An arginine stood out on a loop of our target, a Cupin 2 conserved barrel domain-containing protein from Sphingomonas. Next to it lay a phenylalanine, an aspartate and a tryptophan, and our 73-residue minibinder met this stretch with two helices and the loop between them.

The target sequence: MRFKPLKSCVMAASAALALAPMTGIASAEPAPGHGRIHAFRLFTGPDGNSHVEEGSVTPGVPSAVERIHFKTTAPHSRFDWHNDPEPQYVLTLAGTLKFVTRTGESFTLRPGDVLVAEDHTGTGHAWTMLGDQPWNRAYVVLAKGAKTSFVADPHR

The starting binder: QYEYYMEYLQDFLNNNADDPNDPERRRRNARAGSGPEAQALRLARRLQYLDEYGQGTEEEKEQLAREAMRLLQ

Predicted complex (target, then binder):
């Protein structure tokens, strides 16, 4: 089995992406009766530190992907300071974790949350699992040049 | 077994690597010198990274696991 990233042709012909301005996209928050896809974004700021944005991912916006892989981690695990290697979504199916950055920012990642992982350089982040559940997630690695549909909450 | 080594080394990392909720451990690890245990910690951290993100070859990860285990014996 190879651990190198596979070449991705997923969504290479993504011609269906709507490019028309959407005047109805005035709110980043879900309307009543619609679910919100809660998300955090980790990114490297100009100061060389990881920083956190809280927000959501916009439904119905496709992203080209290179590969997807799943992982489970036993309860009570932790991972000290590190960077995310590639732009990716982390889809949290089970488990709860606390993430921290060197700037003192922190957030709790819970089941159903999405992490947009874009802190590829600098001082990075660390995480610790909370509770007794495993962390089950999918890593969805974006194709080169692809963008996520993350929208930061106002003033977050 | 790679899976057995990974479980053992995860426990080692939980007890020895930096802990965001324990800044004193971070200071202690930063002051740690060299030696078999310090080297094992570095190899286990690299193995954790490769395994977390599906990177590296299977051979590379097995080699890291075996060497880290040897240093801890």

All structures here were computed rather than measured, so please take every effect on binding as a prediction. At each step, a script made one or more swaps in the parent sequence, meaning the best design up to that point.

## Step 1: Both helices and the loop

We began with L13->E, R26->L, R45->T and D51->Q. The binder's L13 backbone had hydrogen-bonded to target R78, and its R26 lay near target R102. Binder R45 and D51 formed salt bridges with target D80 and K71, respectively, and R45 also bonded to the target's W81 backbone.

Predicted affinity fell sharply. The variant could not be placed reliably on the target, so lost salt bridges were only one possible explanation.

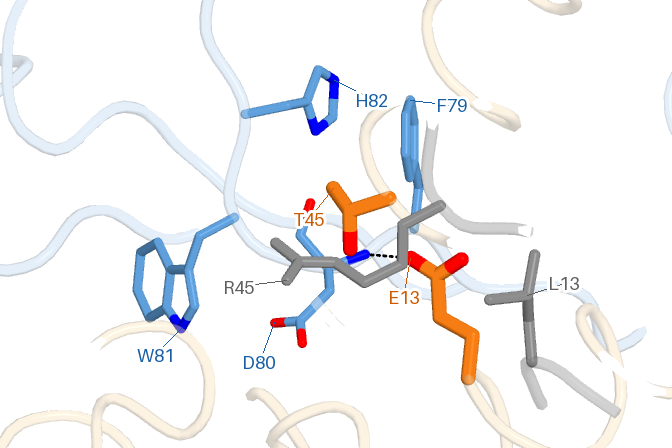
R45->T and L13->E near target F79, D80, W81 and H82, with old side chains gray, new ones orange and target residues blue. Throughout, dashed lines are the polar contacts of just the one model drawn; only those that persist from model to model count as bonds in the text.

## Step 2: Around the end of helix 2

Next came N21->H, E52->L, G54->R and Q55->E. Binder N21 had no regular partner, and G54 grazed target H69. Binder E52 lay against target K71, F79 and Y139 and paired with R137, while binder Q55 touched target P85 and hydrogen-bonded to E86.

The modelled interaction got much weaker, leaving no trustworthy arrangement to inspect. Removing an acid from beside two basic residues may have hurt, though no swap was isolated.

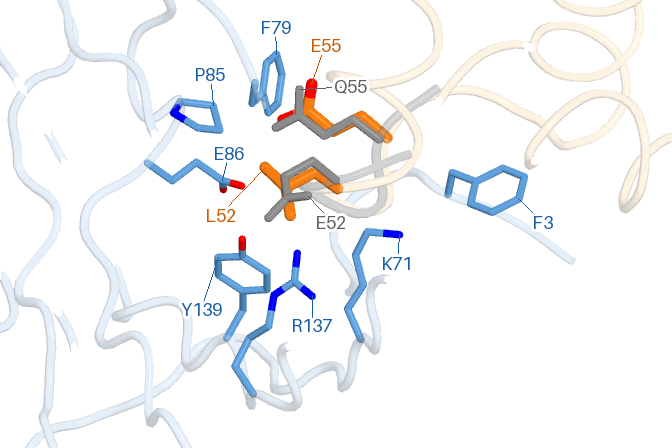
E52->L and Q55->E, overlaid on the earlier pose, near target K71, P85, E86, R137 and Y139.

## Step 3: A ring at position 13

L13->F came alone, at the binder residue whose backbone bonded to target R78.

Predicted affinity fell. The ring settled against target F79 and D80, but the backbone bond vanished, as did binder Q10's contacts with target S77 and R78. The extra bulk probably nudged helix 1 out of place.

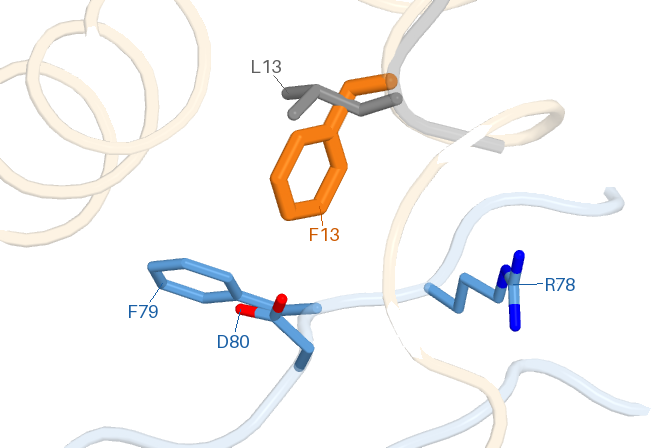
L13->F beside target R78, F79 and D80.

## Step 4: Positions 45 and 55

This step paired R45->Q with Q55->G. The arginine had engaged target D80 and W81, and the old glutamine target P85 and E86.

The result was a weaker modelled interaction. Binder Q45 only brushed target D80, G55 found no lasting partner, and binder D18 stopped resting against D80. Contacts had thinned in separate places, so either swap could have contributed.

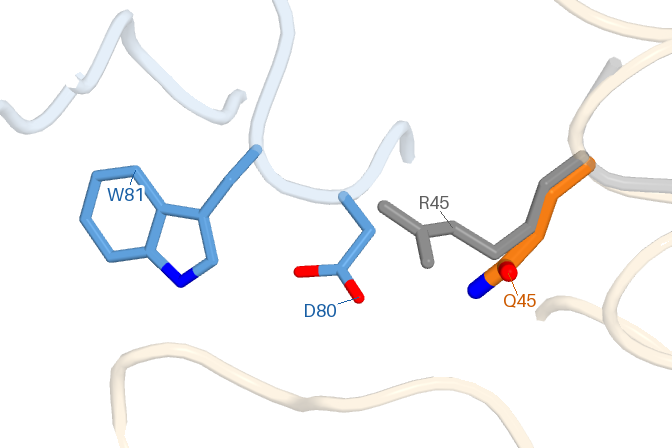
R45->Q beside target D80 and W81.

## Step 5: Near the amino terminus

E3->Q removed a charge early in helix 1, where the binder made no consistent contact with the target.

Predicted affinity held about level, and the parent sequence stayed. The glutamine found no partner either, presumably because it sat away from the interface.

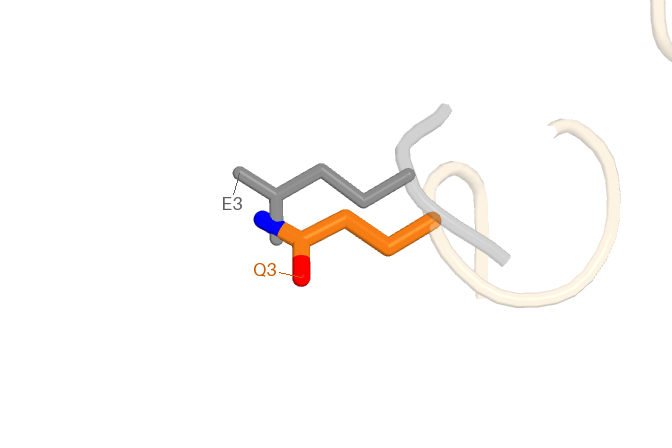
E3->Q, with no target residue near enough to draw.

## Step 6: Positions 26 and 48

R26->M replaced the arginine near target R102. Alongside it, Q48->F replaced a helix 2 glutamine that hydrogen-bonded to the target's R78 backbone and leaned on F79.

The modelled interaction got weaker. Binder M26 had no stable contact, and F48 still met target F79 but could not make the hydrogen bond. Binder Q10 and L13 also let go of target R78. These losses plausibly outweighed a new bond from binder D18 to target W81.

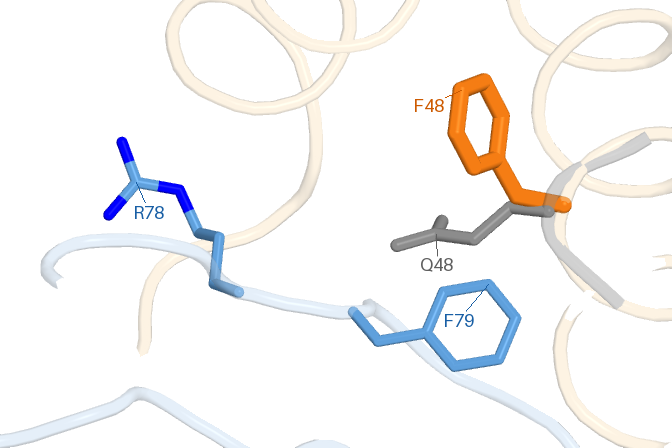
Q48->F beside target R78 and F79.

## Step 7: A histidine and a lysine

D19->H changed a binder loop residue resting on target R78, and R45->K changed the partner of target D80 and W81.

Little happened to predicted affinity, so the starting design remained the parent sequence. Binder H19 added hydrogen bonds to target T128 and the W127 backbone, and K45 kept the salt bridge. However, binder Q10, L13 and A17 lost contacts around target S77 and R78, so gains and losses may have cancelled.

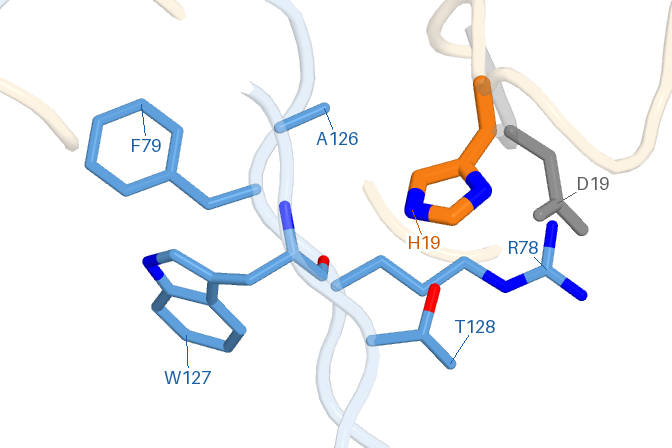
D19->H near target R78, W127 and T128.

## Step 8: Positions 3 and 53

Here E3->R, away from the interface, accompanied Y53->F in helix 2. The tyrosine had hydrogen-bonded to target H82 and D84, with its ring against H82, P85 and Y139.

Predicted affinity rose, and both swaps entered the parent sequence. Binder F53 kept the ring contacts without those hydrogen bonds, and R3 had no regular partner. Binder R45 and Y49 also lost bonds to the target backbone. The contacts did not explain the gain.

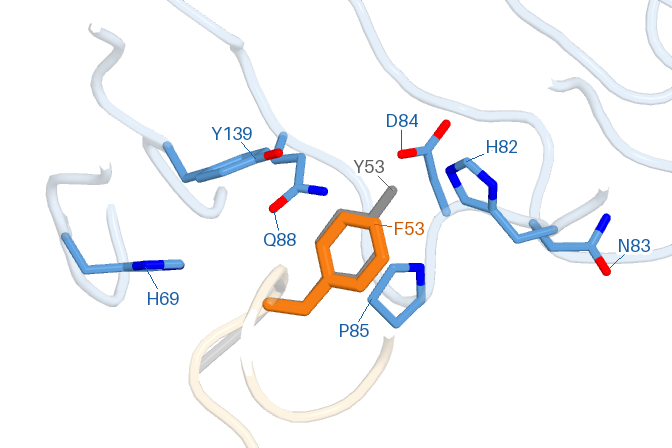
Y53->F among target H82, D84, P85 and Y139.

## Step 9: An asparagine and a tryptophan

A17->N altered a binder loop residue lying against target D80, while Q48->W replaced the glutamine that held the target's R78 backbone and touched F79.

The modelled interaction became far weaker. Binder N17 bonded to target R78, and W48 spread across target F79, H82 and W127. Yet binder Q10 lost its hold, and D18 its backbone bond to target D80. As in step 6, a ring at position 48 came with disrupted hydrogen bonding, which suggested crowding, though neither ring was tested alone.

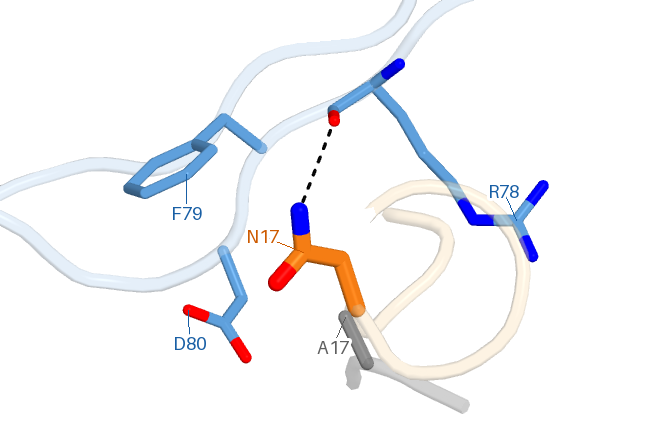
A17->N beside target R78, F79 and D80.

## Step 10: An alanine at position 18

D18->A trimmed a binder loop aspartate that touched target D80 and W81 and bonded to D80 through its backbone.

Up went predicted affinity, and the swap was carried forward. Alanine preserved the backbone bond and the W81 contact, while binder P20 reached target K98. The likely reason was electrostatic: the old side chain had held a negative charge close to that of target D80.

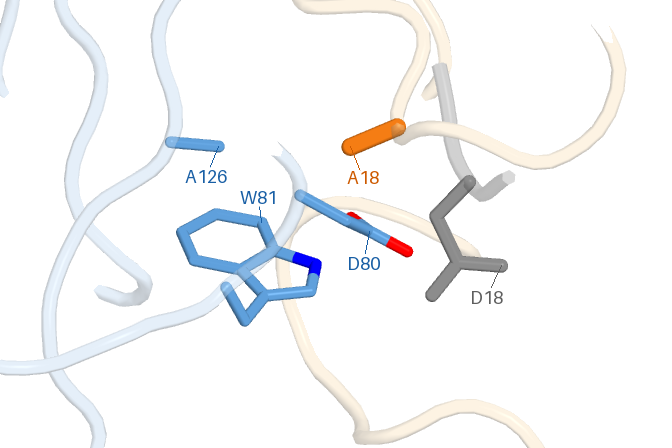
D18->A near target D80, W81 and A126.

## Step 11: Across the binder

N15->A, A18->F, R45->Q and Q55->L arrived together. In the binder, N15 had no consistent contact, A18 met target D80 and W81, R45 paired with target D80, and Q55 rested on target P85.

The modelled interaction got stronger, and this became the parent sequence. Binder F18 kept the backbone bond and lay against target W81 and V100, while neighbouring D19 and P20 gained target T128 and A126. Binder L55 stayed on P85, Q45 gave up the salt bridge, and A15 remained uninvolved. Better nonpolar packing was a reasonable explanation, although no single swap could be credited.

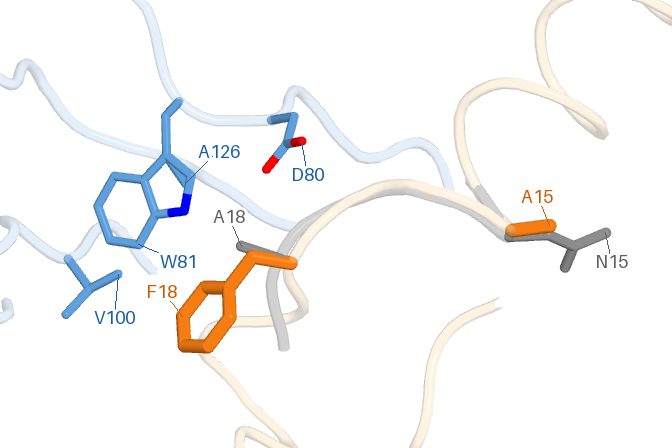
A18->F and N15->A, with target D80, W81, V100 and A126.

## Step 12: An aspartate at position 14

N14->D turned an amide in helix 1 into an acid. The asparagine had hydrogen-bonded to the backbone of target H76 and R78 and touched S77.

Predicted affinity fell steeply. Binder D14 retained only its bond to the R78 backbone, and the binder loop lost contacts with target K98, V100 and T128. Asparagine's side chain can donate hydrogen bonds and a charged aspartate's cannot, which probably mattered here.

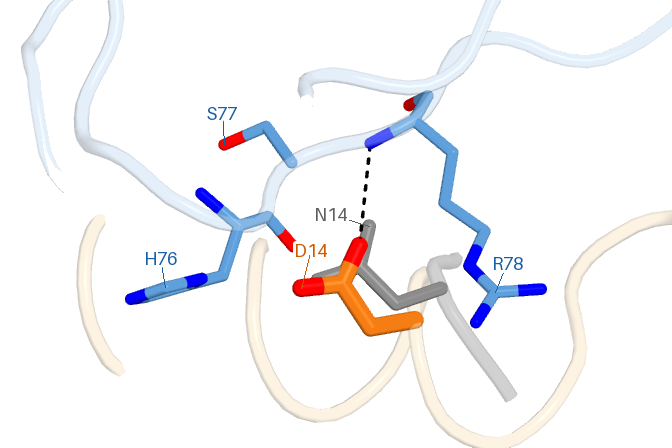
N14->D beside target H76, S77 and R78.

## Step 13: A hydroxyl at position 53

F53->Y restored the hydroxyl on the binder ring that sat against target H82, P85 and Y139.

The modelled interaction was essentially unchanged, and the parent sequence kept phenylalanine. Hydrogen bonds to target H82 and D84 returned, perhaps only repaying the cost of taking the hydroxyl out of water. This cautioned against crediting step 8 to phenylalanine alone.

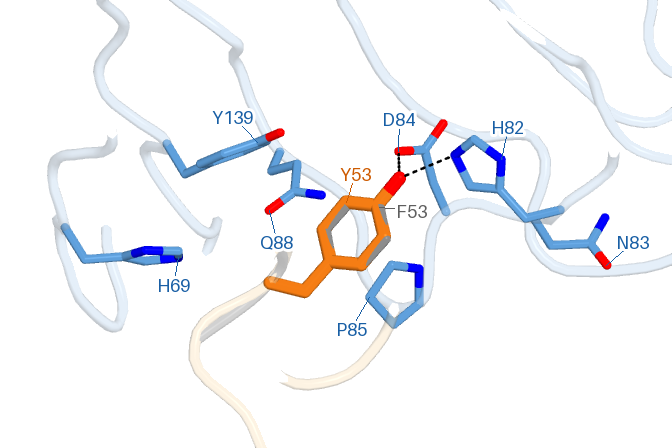
F53->Y among target H82, D84, P85 and Y139.

## Step 14: Helix 1 into the loop

The swaps were Q10->L, N14->Q, A17->Y and P20->V. Binder Q10 and N14 had bonded to the target's R78 backbone, A17 touched target R78 and D80, and P20 nestled among target K98, V100 and A126 to T128.

A large fall in predicted affinity followed. Binder L10 disengaged, Q14 merely skimmed target H76 and S77, Y17 kept only target D80, and V20 covered less surface. Losing the helix 1 hydrogen bonds likely contributed, but the effects could not be separated.

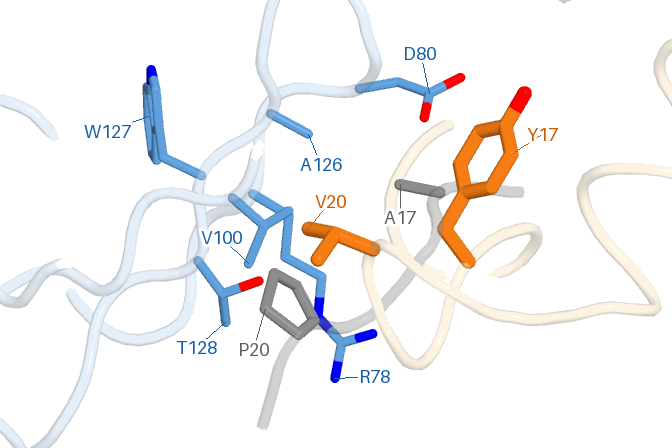
P20->V and A17->Y near target R78, D80, V100 and W127, with the old binder overlaid on the new pose.

## Step 15: The loop proline

P20->N changed just the binder proline lying across target K98, V100 and A126 to T128.

This weakened the modelled interaction. Asparagine exchanged that broad contact for a hydrogen bond to target T128, and binder N14, F18 and D19 also lost contacts. Proline's rigid, nonpolar ring probably both fitted the surface and held the loop in shape.

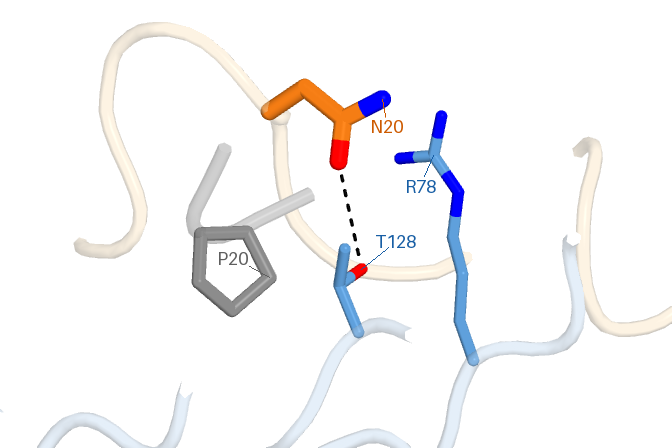
P20->N near target R78 and T128, with the old binder overlaid on the new pose.

## Step 16: Positions 14 and 53

N14->D and F53->Y were now combined, changing the binder amide at target H76 to R78 and the ring at target H82, P85 and Y139.

Predicted affinity fell. Binder D14 held target S77 and the R78 backbone but missed H76, while Y53 bonded to target H82 and D84. The missing donor again seemed responsible, though it was unclear why the fall was smaller than in step 12.

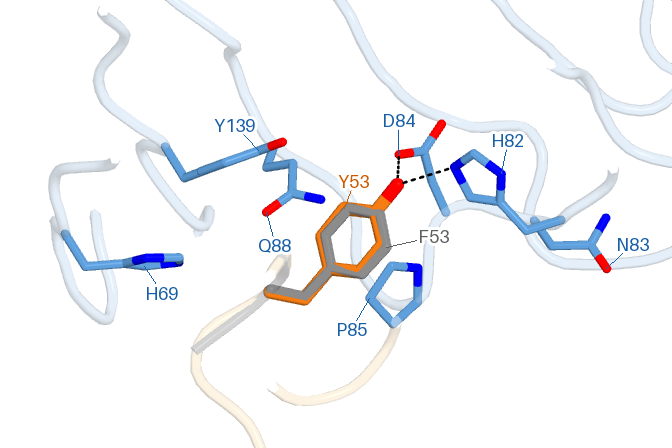
F53->Y near target H69, H82, D84 and Y139.

## Step 17: Shorter side chains in helix 2

Y49->L replaced a ring touching target F79, H82 and P85. E52->D shortened the acid that met target K71, F79, R137 and Y139.

Predicted affinity hardly moved, and neither swap was kept. Both new residues touched target F79, and D52 preserved the salt bridge to target R137, though their other contacts disappeared. What remained may have sufficed, helped by new contacts from binder Q45 to target F79 and W81.

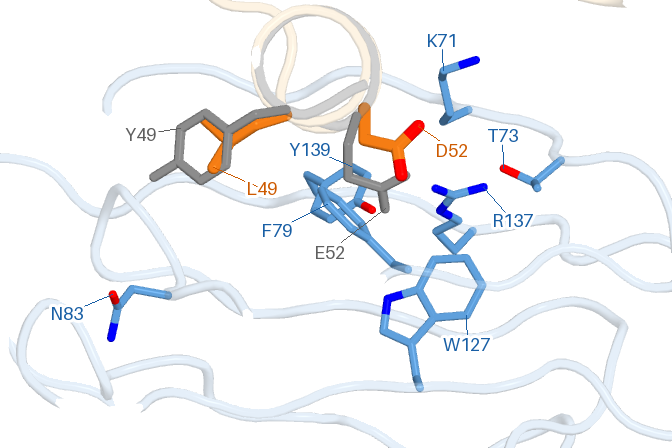
E52->D and Y49->L near target K71, F79, R137 and Y139.

## Step 18: The end of helix 1

N16->Y enlarged a binder residue that only grazed target D80.

The modelled interaction stayed about as strong, and the parent sequence stood. Tyrosine made the same glancing contact, so its ring apparently had little to rest on.

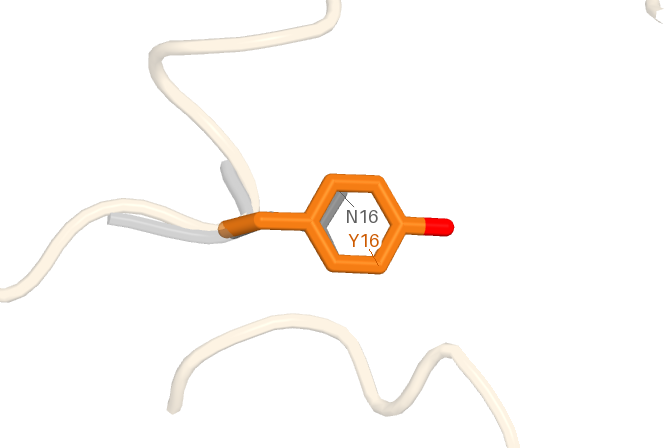
N16->Y, with no target residue near enough to draw.

## What the predictions favored

The best design came from step 11, with a confidently modelled interface and far higher predicted affinity than the start. Its net swaps were E3->R, N15->A, D18->F, R45->Q, Y53->F and Q55->L.

Its sequence: QYRYYMEYLQDFLNANAFDPNDPERRRRNARAGSGPEAQALRLAQRLQYLDEFGLGTEEEKEQLAREAMRLLQ

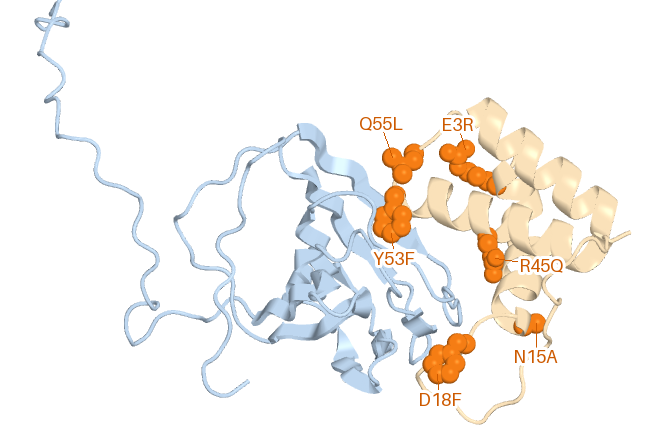
The final complex, with the target pale blue, the binder pale orange and side chains that differ from the start as orange spheres.

So what did this target want? The predictions favored amides at binder positions 10, 14 and 48, hydrogen-bonded to the target backbone around R78. The evidence was clearest for N14, since the others changed only in combination.

In the binder loop, they favored proline at 20 and a nonpolar residue at 18, facing target W81 and V100. Along helix 2, they favored an acid at 52 for target R137 and either phenylalanine or tyrosine at 53, with binder D51 retained opposite target K71. Tyrosine or leucine served at binder position 49, and arginine at 45 was not essential.

The models argued against an acid at binder positions 14 or 18, phenylalanine at 13, replacing P20 and, less certainly, large rings at 48. Above all, they favored added packing that left the hydrogen bonds to the target's arginine loop intact.